Interviewer: An arginine near the end of a helix stands out at this site on a DNA-binding ArsR family transcriptional regulator from Rhizobium. The binder is an antibody Fv.

The target sequence is: MSTFSFDLEAASQLLDILGSPVRLEILRILEQGEISVTALAARVGMSQSAISQHLKKMRDRSVVMTRRSAQTIYYSLPAGSSASVVLAVLEGPPVPDPVIL

The starting design is: VH: EVQLVESGGGLVQPGKSLKLSCEASGFTFSEYIMHWVRQAPGRGLESVAYIDGDGDDIKYADAVKGRFTVSRDNAKNLLFLQMNILKSEDTAMYYCARNTYRGIYWGQGTMVTVSS VL: DIQMTQSPSSLPASLGDRVTINCQASQDTEGALNWYQQKPGKAPKLLIYYADLLGDGVPSRFSGSGSGRDSSFTISSLESEDIGSYYCQQQLRNPITFGPGTKLEIK

Modelled complex:
Amino acid sequence: MSTFSFDLEAASQLLDILGSPVRLEILRILEQGEISVTALAARVGMSQSAISQHLKKMRDRSVVMTRRSAQTIYYSLPAGSSASVVLAVLEGPPVPDPVIL
Amino acid sequence: EVQLVESGGGLVQPGKSLKLSCEASGFTFSEYIMHWVRQAPGRGLESVAYIDGDGDDIKYADAVKGRFTVSRDNAKNLLFLQMNILKSEDTAMYYCARNTYRGIYWGQGTMVTVSS
Amino acid sequence: DIQMTQSPSSLPASLGDRVTINCQASQDTEGALNWYQQKPGKAPKLLIYYADLLGDGVPSRFSGSGSGRDSSFTISSLESEDIGSYYCQQQLRNPITFGPGTKLEIK
């Protein structure tokens, strides 16, 4: 085996981002449309500082995008989101071994 | 598993104080906004207070402002409600609550009775 | 704060009836609306979240619908175990707020 057809480091870091129940919930919400940090915090039941730290991790890996409108920052998914594709696979046909806590 | 266990309720006279506690486990407590919700006997549910994970965003219901103080200890996974100058209308079951994307997860509650 | 109302406040019904409870919010909830059942002496139990999604282990005779400021909760065929109080609750904005409740009684 010589190499993969994709960037191993980038793929590993994407999977690290997705390895969080909170960030998976954020992704599901963002699939429905863009949302402000304040509204997202309320929907997930988390403090704005905690949500902002999760969002920063996702933004630093280009999993999410931002748009500023006046004093409000909105988060959304990029077109053709790799994170959204992975989430769809997890929700698709039965997986061999679901994650057990 | 997620658990919220309230304690500190009891019978007190009007004008006195009580401190409620809620011990949390099974989740990253410091990341969540925590709520106190109460229910007077035979009545509906009422939000009393909430506090964000860092303790910087705190809000109270009008009926308890100036008398109740919510606080948290993230190192010990504890949520508190200091209730001062208690009135008979504060008689209720008090629930510790965590709101999530899939709704509220409730403790079992602790009963506070304010009576002469 | 988002104010919530419910109707009716009390609902006598017979076994097998279709039961509907309505909830109105003072502003658009954007689907962030939940329904709870409360049995006497117990904490509330989630039935419906995000307006129309069933909670885990909740029987399919329960359903929710609605958009904007108006939502409804339906039991398709009332069973004796469904006696209790029902509350709507919004979580679009803090503080979370509840409807005043509907007491469902078998008669």
């Amino acid at each position: 085996m010589s190499t993969f057809s994709f960037d191993l480091e980038a793929a590993s870091q994407l999977l690290d981002i997705l390895g969080s129940p909170v960030r998976l919930e954020i992704l599901r919400i963002l699939e429905q449309g863009e949302i402000s940090v304040t509204a997202l915090a309320a929907r997930v039941g988390m403090s704005q500082s905690a949500i902002s730290q999760h969002l920063k991790k996702m933004r630093d890996r280009s999993v999410v995008m931002t748009r500023r409108s006046a004093q409000t920052i909105y988060y959304s998914l990029p077109a053709g989101s790799s994170a959204s594709v992975v989430l769809a696979v997890l929700e698709g046909p039965p997986v061999p071994d679901p994650v057990i806590l | 598993e997620v658990q919220l266990v309230e304690s500190g309720g009891g019978l007190v006279q009007p004008g006195k104080s009580l401190k409620l506690s809620c011990e949390a486990s099974g989740f990253t407590f410091s990341e969540y906004i925590m709520h106190w919700v109460r229910q007077a006997p035979g009545r509906g549910l009422e939000s009393v207070a909430y506090i964000d994970g860092d303790g910087d965003d705190i809000k109270y219901a009008d009926a308890v402002k100036g008398r109740f103080t919510v606080s948290r200890d993230n190192a010990k996974n504890l949520l508190f409600l200091q209730m001062n100058i208690l009135k008979s209308e504060d008689t209720a079951m008090y629930y510790c609550a965590r709101n999530t994307y899939r709704g509220i997860y409730w403790g079992q509650g602790t009963m506070v009775t304010v009576s002469s | 704060d988002i104010q919530m109302t419910q109707s009716p406040s009390s609902l006598p019904a017979s076994l097998g009836d279709r039961v509907t409870i309505n909830c109105q919010a003072s502003q658009d909830t954007e689907g962030a609306l939940n329904w709870y059942q409360q049995k006497p002496g117990k904490a509330p139990k989630l039935l419906i979240y995000y307006a129309d999604l069933l909670g885990d282990g909740v029987p399919s005779r329960f359903s929710g619908s609605g958009s904007g400021r108006d939502s409804s909760f339906t039991i398709s065929s009332l069973e004796s175990e469904d006696i209790g109080s029902y509350y709507c609750q919004q979580q679009l904005r803090n503080p979370i707020t509840f409807g005043p409740g509907t007491k469902l009684e078998i008669k």

How do they meet?

Designer: All the structures and outcomes here are model predictions, untested by experiment. Numbering runs sequentially along each chain, with H: and L: marking the binder's heavy and light chains and target residues left unprefixed.

That arginine, R43, forms a salt bridge with L:E30, and its backbone hydrogen-bonds to H:Y101 and L:Q91. The first heavy-chain loop, CDR-H1, lies along the target loop from G45 to S47, while H:R102 pairs with E25. Each mutant is made from, and compared with, the best design so far, the incumbent.

Interviewer: Is it correct to say that Y to R at position H:32, with R to K at position L:93, outperforms the starting design?

Designer: Correct; it is predicted to bind better and becomes the incumbent. The tyrosine rests against M46, whereas H:R32 forms a salt bridge with E25 and hydrogen-bonds to the V44 backbone. L:K93 trades a glancing contact with A42 for packing against T38. The pose shifts, bringing H:T28 onto P21 and H:N99 to A42 and G45, while H:E31 leaves M46 and S47 and H:D54 leaves S49. This mutant alone cannot apportion the credit.

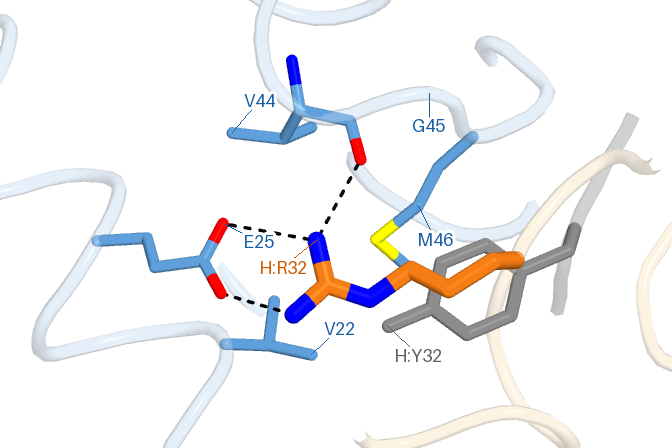
Y to R at position H:32 is shown near E25, V44 and M46, with the old side chain gray, the new one orange and target residues blue. Only one of the repeated predictions is pictured each time, with dashes for its possible hydrogen bonds; only those that persist from model to model count as bonds in the text.

Interviewer: Does N to T at position H:99 render the binder less effective?

Designer: No, it is predicted to be about equally effective, so the incumbent stays. The asparagine hydrogen-bonds to the A42 backbone and sits against G45, while threonine only grazes that stretch. Those contacts appear dispensable.

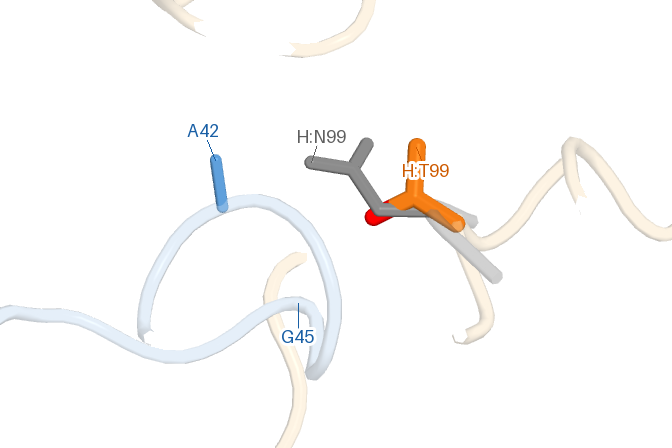
N to T at position H:99 is shown with A42 and G45.

Interviewer: For tighter binding, is it worth synthesizing M to I at position H:34 with Y to E at position H:101?

Designer: Yes, likely worth it: predicted binding improves, and both substitutions carry forward. H:E101 exchanges the tyrosine's packing on I29 for a salt bridge with R28, keeps the backbone hydrogen bond with R43 and also leans against that residue. Neither side chain at H:34 makes steady target contact, so the new charge pair is the plausible cause, though it is not isolated.

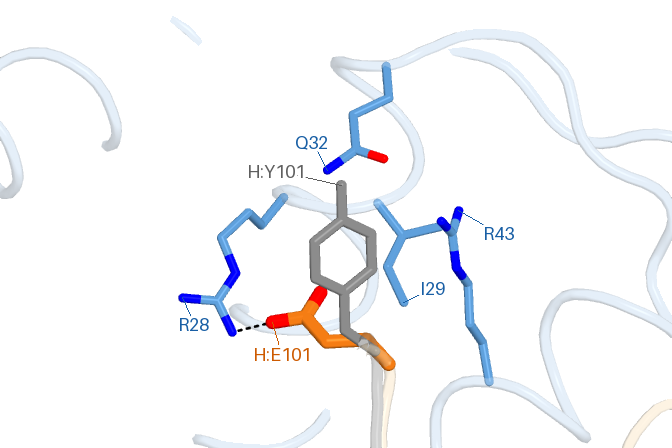
Y to E at position H:101 is shown with R28, I29 and R43.

Interviewer: Does I to T at position H:33, with T to D at position H:100, outperform the incumbent?

Designer: No, it is predicted to underperform by a wide margin. H:T33 keeps its backbone hydrogen bond with G45 but loses the isoleucine's contact with M46. At H:100, a threonine that just brushes R43 becomes a negative charge near E25. H:R102 also ends up near the like-charged R28, and contacts with P21 and H54 disappear, despite some gains elsewhere. Repulsion and lost packing may both contribute.

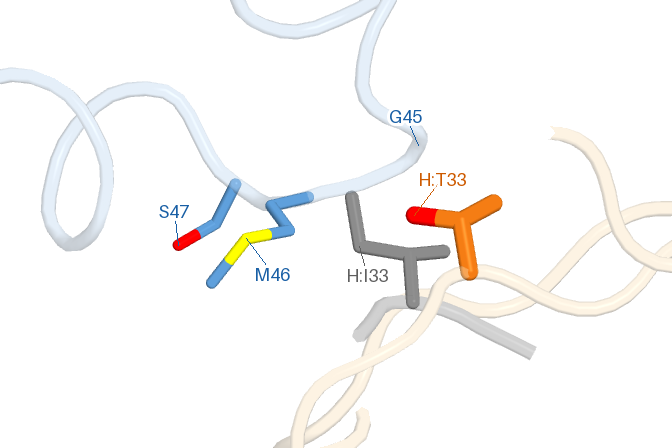
I to T at position H:33 is shown with G45, M46 and S47.

Interviewer: Could R to Y at position H:32 boost affinity?

Designer: No, predicted binding falls sharply. The restored tyrosine makes no steady target contact, so the links to E25 and V44 are gone. The pose shifts too, taking H:T28 off P21 and H:N99 off A42 and G45. As a lone substitution, this shows how much the incumbent depends on H:R32.

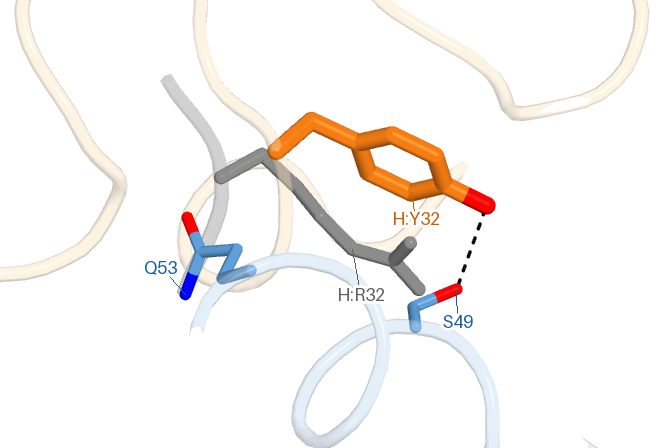
R to Y at position H:32 is shown with S49 and Q53, the old binder laid onto the new pose.

Interviewer: Is it correct to say that Q to W at position L:91 beats the incumbent?

Designer: No, predicted performance is on par, and the glutamine stays. Its hydrogen bond to the A42 backbone gives way to tryptophan packing against A42 and R43, apparently an even trade.

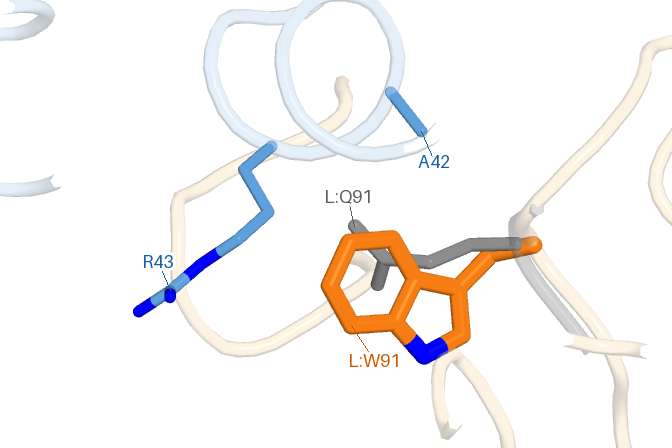
Q to W at position L:91 is shown with A42 and R43.

Interviewer: Does R to L at position H:32 make the binder less effective?

Designer: Yes, far less effective in the predictions. The mutant has no reliable placement on the target, so its contacts cannot be read. Leucine can supply neither the charge for E25 nor a side-chain hydrogen bond to V44, which probably explains the loss.

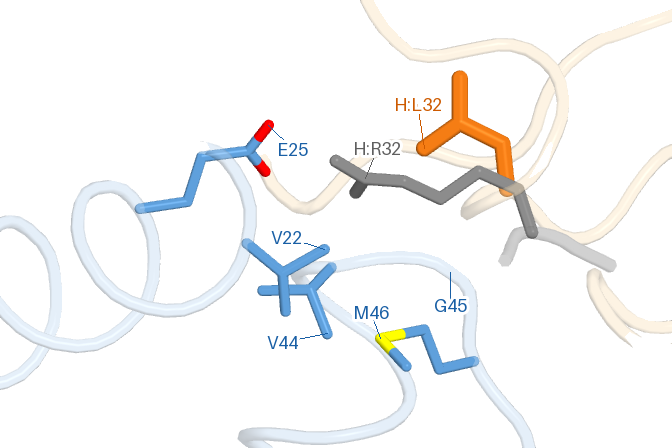
R to L at position H:32 is shown with E25 and V44, the mutant laid onto the earlier design's pose.

Interviewer: Is E to V at position H:101, with Y to L at position L:50, worth making for tighter binding?

Designer: No, it is expected to bind worse. H:V101 lies against I29 and R43 and retains the backbone hydrogen bond, but gives up the salt bridge with R28. Leucine at L:50 contacts R43 as the tyrosine does. The lost charge pair is the likelier cause, although the light-chain substitution may share the blame.

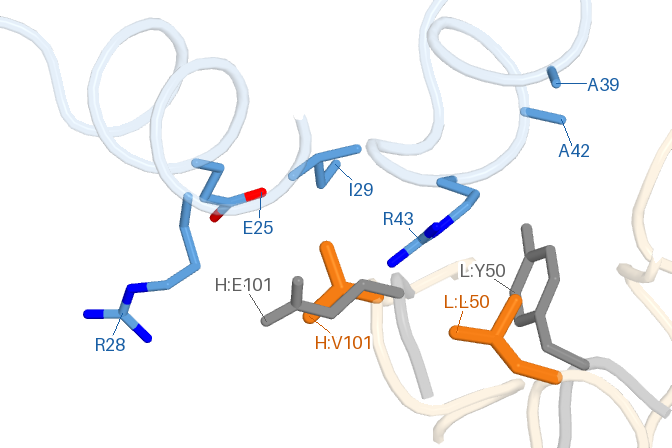
E to V at position H:101 and Y to L at position L:50 are shown with R28, I29 and R43.

Interviewer: Does I to P at position H:33, with Y to D at position L:50, outperform the incumbent?

Designer: No, it is predicted to do far worse, with no trustworthy pose. Proline lacks a backbone NH and restricts the loop, which could disrupt the isoleucine's pairing with G45. Aspartate removes the ring that rests on R43. Either or both could be responsible.

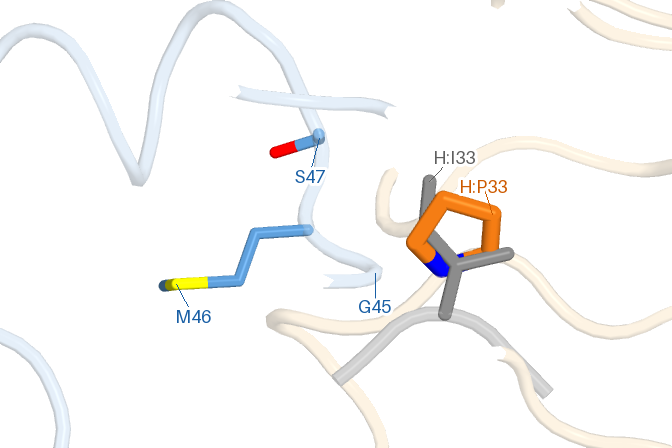
I to P at position H:33 is shown with G45, M46 and S47.

Interviewer: Could I to A at position H:33, with N to S at position H:99, strengthen binding?

Designer: No, the model suggests it weakens binding. H:A33 holds on to G45 but no longer reaches M46, and H:S99 loses the hydrogen bond to A42, merely skimming the surface. Contacts with P21 and H54 also go, and H:R102 approaches R28. Since threonine at H:99 loses similar contacts harmlessly, suspicion falls on the shortened side chain at H:33.

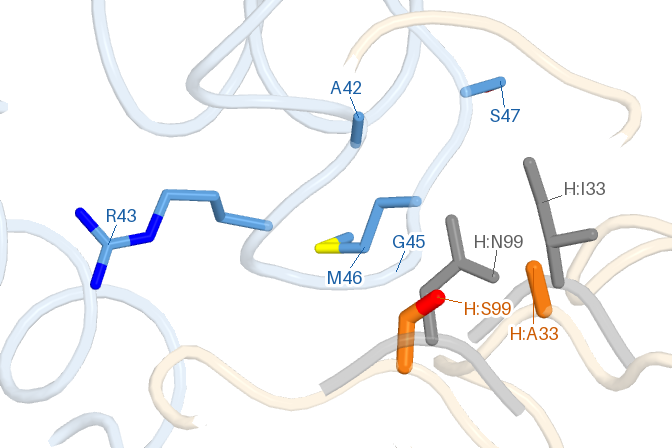
I to A at position H:33 and N to S at position H:99 are shown with A42, G45 and M46.

Interviewer: Is it correct to say that A to V at position L:32 outperforms the incumbent?

Designer: Correct; it is predicted to bind better and takes over as incumbent. The alanine has no consistent contact with the target, while valine reaches A39. Its extra methyl groups probably fill a small gap against the helix.

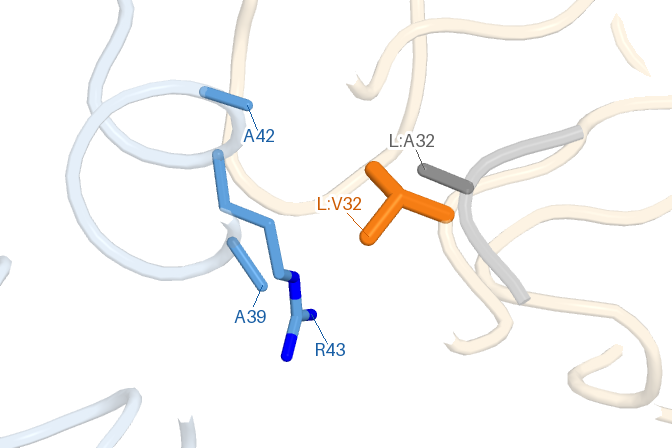
A to V at position L:32 is shown with A39, A42 and R43.

Interviewer: Does R to S at position H:32, with I to T at position H:33, render the binder less effective?

Designer: Yes, it is predicted to be much less effective, and its position on the target becomes uncertain. Serine is short and uncharged, so cannot replace the salt bridge with E25, and threonine offers M46 less hydrophobic surface. Both plausibly hurt.

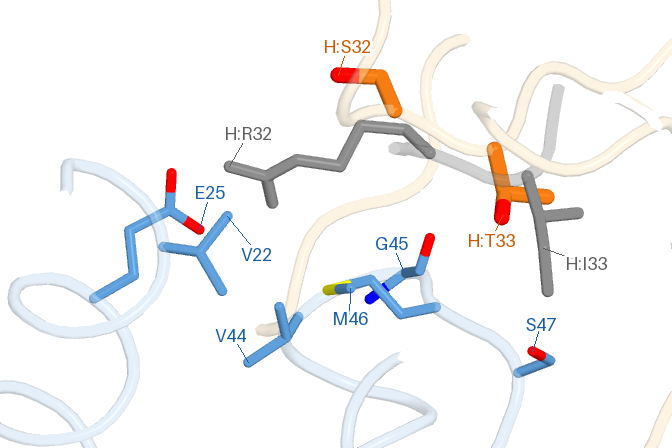
R to S at position H:32 and I to T at position H:33 are shown with E25, G45 and M46, laid onto the earlier design's pose.

Interviewer: Is E to S at position L:30, with L to Y at position L:92, worth synthesizing for a tighter hold?

Designer: No, computed binding is worse. In the incumbent, L:E30 hydrogen-bonds to S36, whereas the shorter serine finds no steady partner. L:Y92 covers T38 and A39 as leucine does, and L:V32 gains contact with R43. The missing hydrogen bond may be the cost, but the tyrosine's bulk cannot be ruled out.

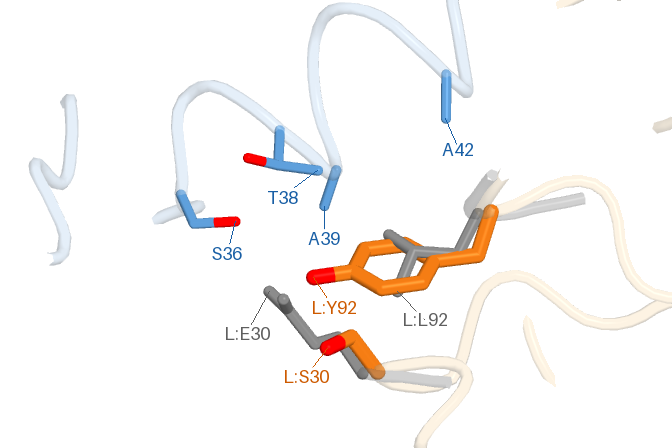
E to S at position L:30 and L to Y at position L:92 are shown with S36, T38 and A39.

Interviewer: Does T to F at position H:28, with R to N at position H:32, outperform the incumbent?

Designer: No, it falls far behind in predicted binding, and no dependable pose emerges. Asparagine lacks the arginine's reach and charge toward E25, consistent with the other losses at H:32. Whether phenylalanine also spoils the threonine's fit against P21 is unresolved.

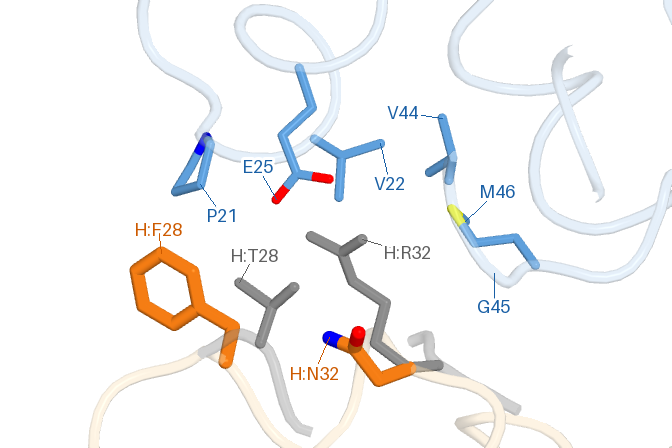
T to F at position H:28 and R to N at position H:32 are shown with P21, E25 and V44, laid onto the earlier design's pose.

Interviewer: Could Y to I at position L:49 boost affinity?

Designer: No, it is predicted to reduce binding. This framework tyrosine has only a faint contact with R43, and isoleucine has no steady one. A hydrogen bond from the H:E101 backbone to R43 also disappears, so the ring may help indirectly by keeping those partners aligned.

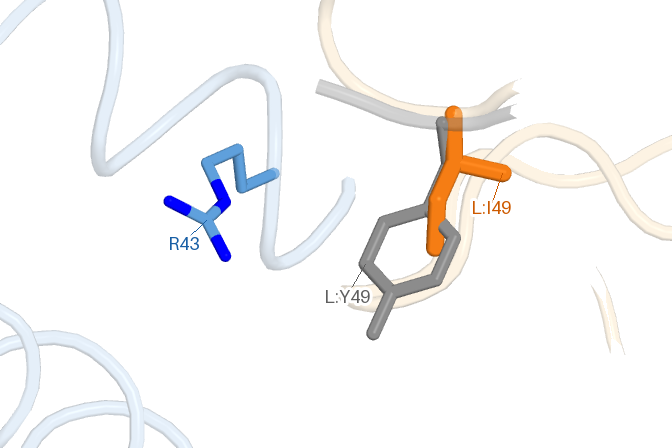
Y to I at position L:49 is shown with R43.

Interviewer: Is it correct to say that R to S at position H:32, with Y to E at position L:50, beats the incumbent?

Designer: No, it is predicted to underperform severely, and the model cannot place it with confidence. The side chain that bonds to E25 and V44 is gone, along with a ring that lies against R43. Glutamate could in principle attract R43, but it does not rescue this mutant.

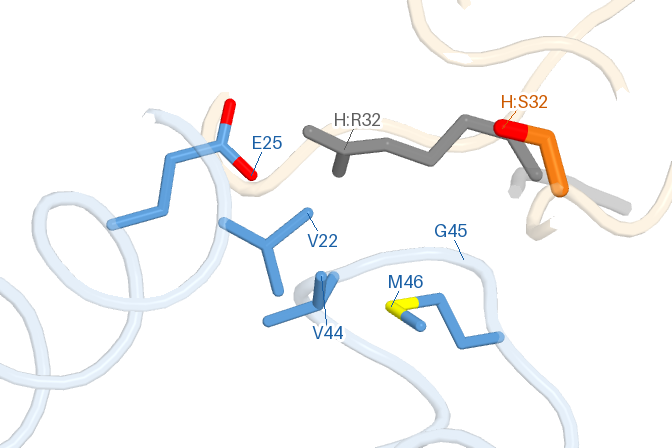
R to S at position H:32 is shown with E25, V44 and G45.

Interviewer: Does L to I at position L:92 make the binder less effective?

Designer: No, modelled binding is about the same, so the leucine stays. Both isomers sit against T38 and A39, and an added contact between L:V32 and R43 brings no evident benefit.

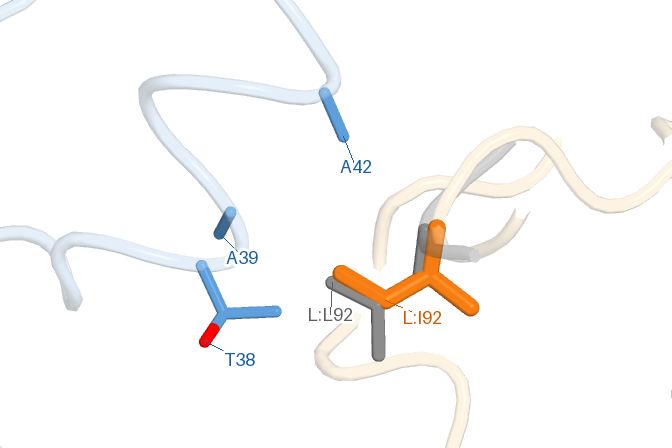
L to I at position L:92 is shown with T38, A39 and A42.

Interviewer: Which design is best overall?

Designer: It is the one carrying Y to R at position H:32, M to I at position H:34, Y to E at position H:101, A to V at position L:32 and R to K at position L:93. It is predicted to bind far better than the start, with a confidently modelled interface.

Its sequence is: VH: EVQLVESGGGLVQPGKSLKLSCEASGFTFSERIIHWVRQAPGRGLESVAYIDGDGDDIKYADAVKGRFTVSRDNAKNLLFLQMNILKSEDTAMYYCARNTERGIYWGQGTMVTVSS VL: DIQMTQSPSSLPASLGDRVTINCQASQDTEGVLNWYQQKPGKAPKLLIYYADLLGDGVPSRFSGSGSGRDSSFTISSLESEDIGSYYCQQQLKNPITFGPGTKLEIK

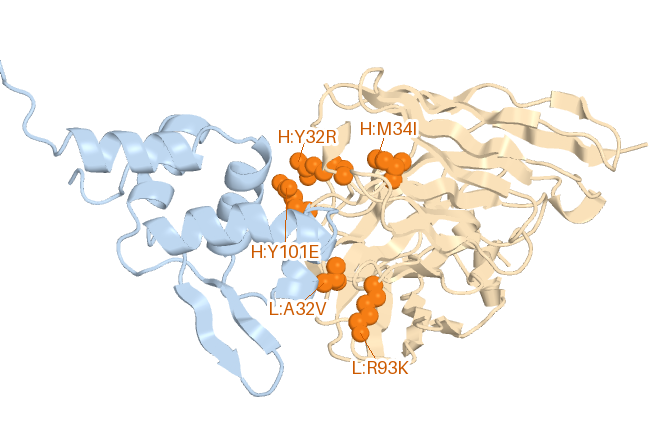
The whole final complex is shown with the target pale blue, the binder pale orange and the side chains that differ from the start as orange spheres.

Interviewer: What does this target want from a binder?

Designer: Above all, the predictions favor arginine at H:32, long and positive, reaching both E25 and the V44 backbone. Every mutant that replaces it fares far worse. They also favor isoleucine at H:33, pairing its backbone with G45 while covering M46, and glutamate at H:101 opposite R28, though that evidence comes from paired substitutions.

On the light chain, they favor modest hydrophobic side chains against the helix around A39: valine at L:32 and leucine or isoleucine at L:92. Tyrosine at L:49 is worth keeping near R43, as, less certainly, are L:Y50 there and L:E30 by S36. There is some freedom at H:99 and L:91, which tolerate threonine and tryptophan respectively.

The predictions argue against a smaller residue or proline at H:33, and against an acid at H:100, close to E25. With E25 and R28 about a helical turn apart, each binder charge is best placed to meet its opposite without crowding its like.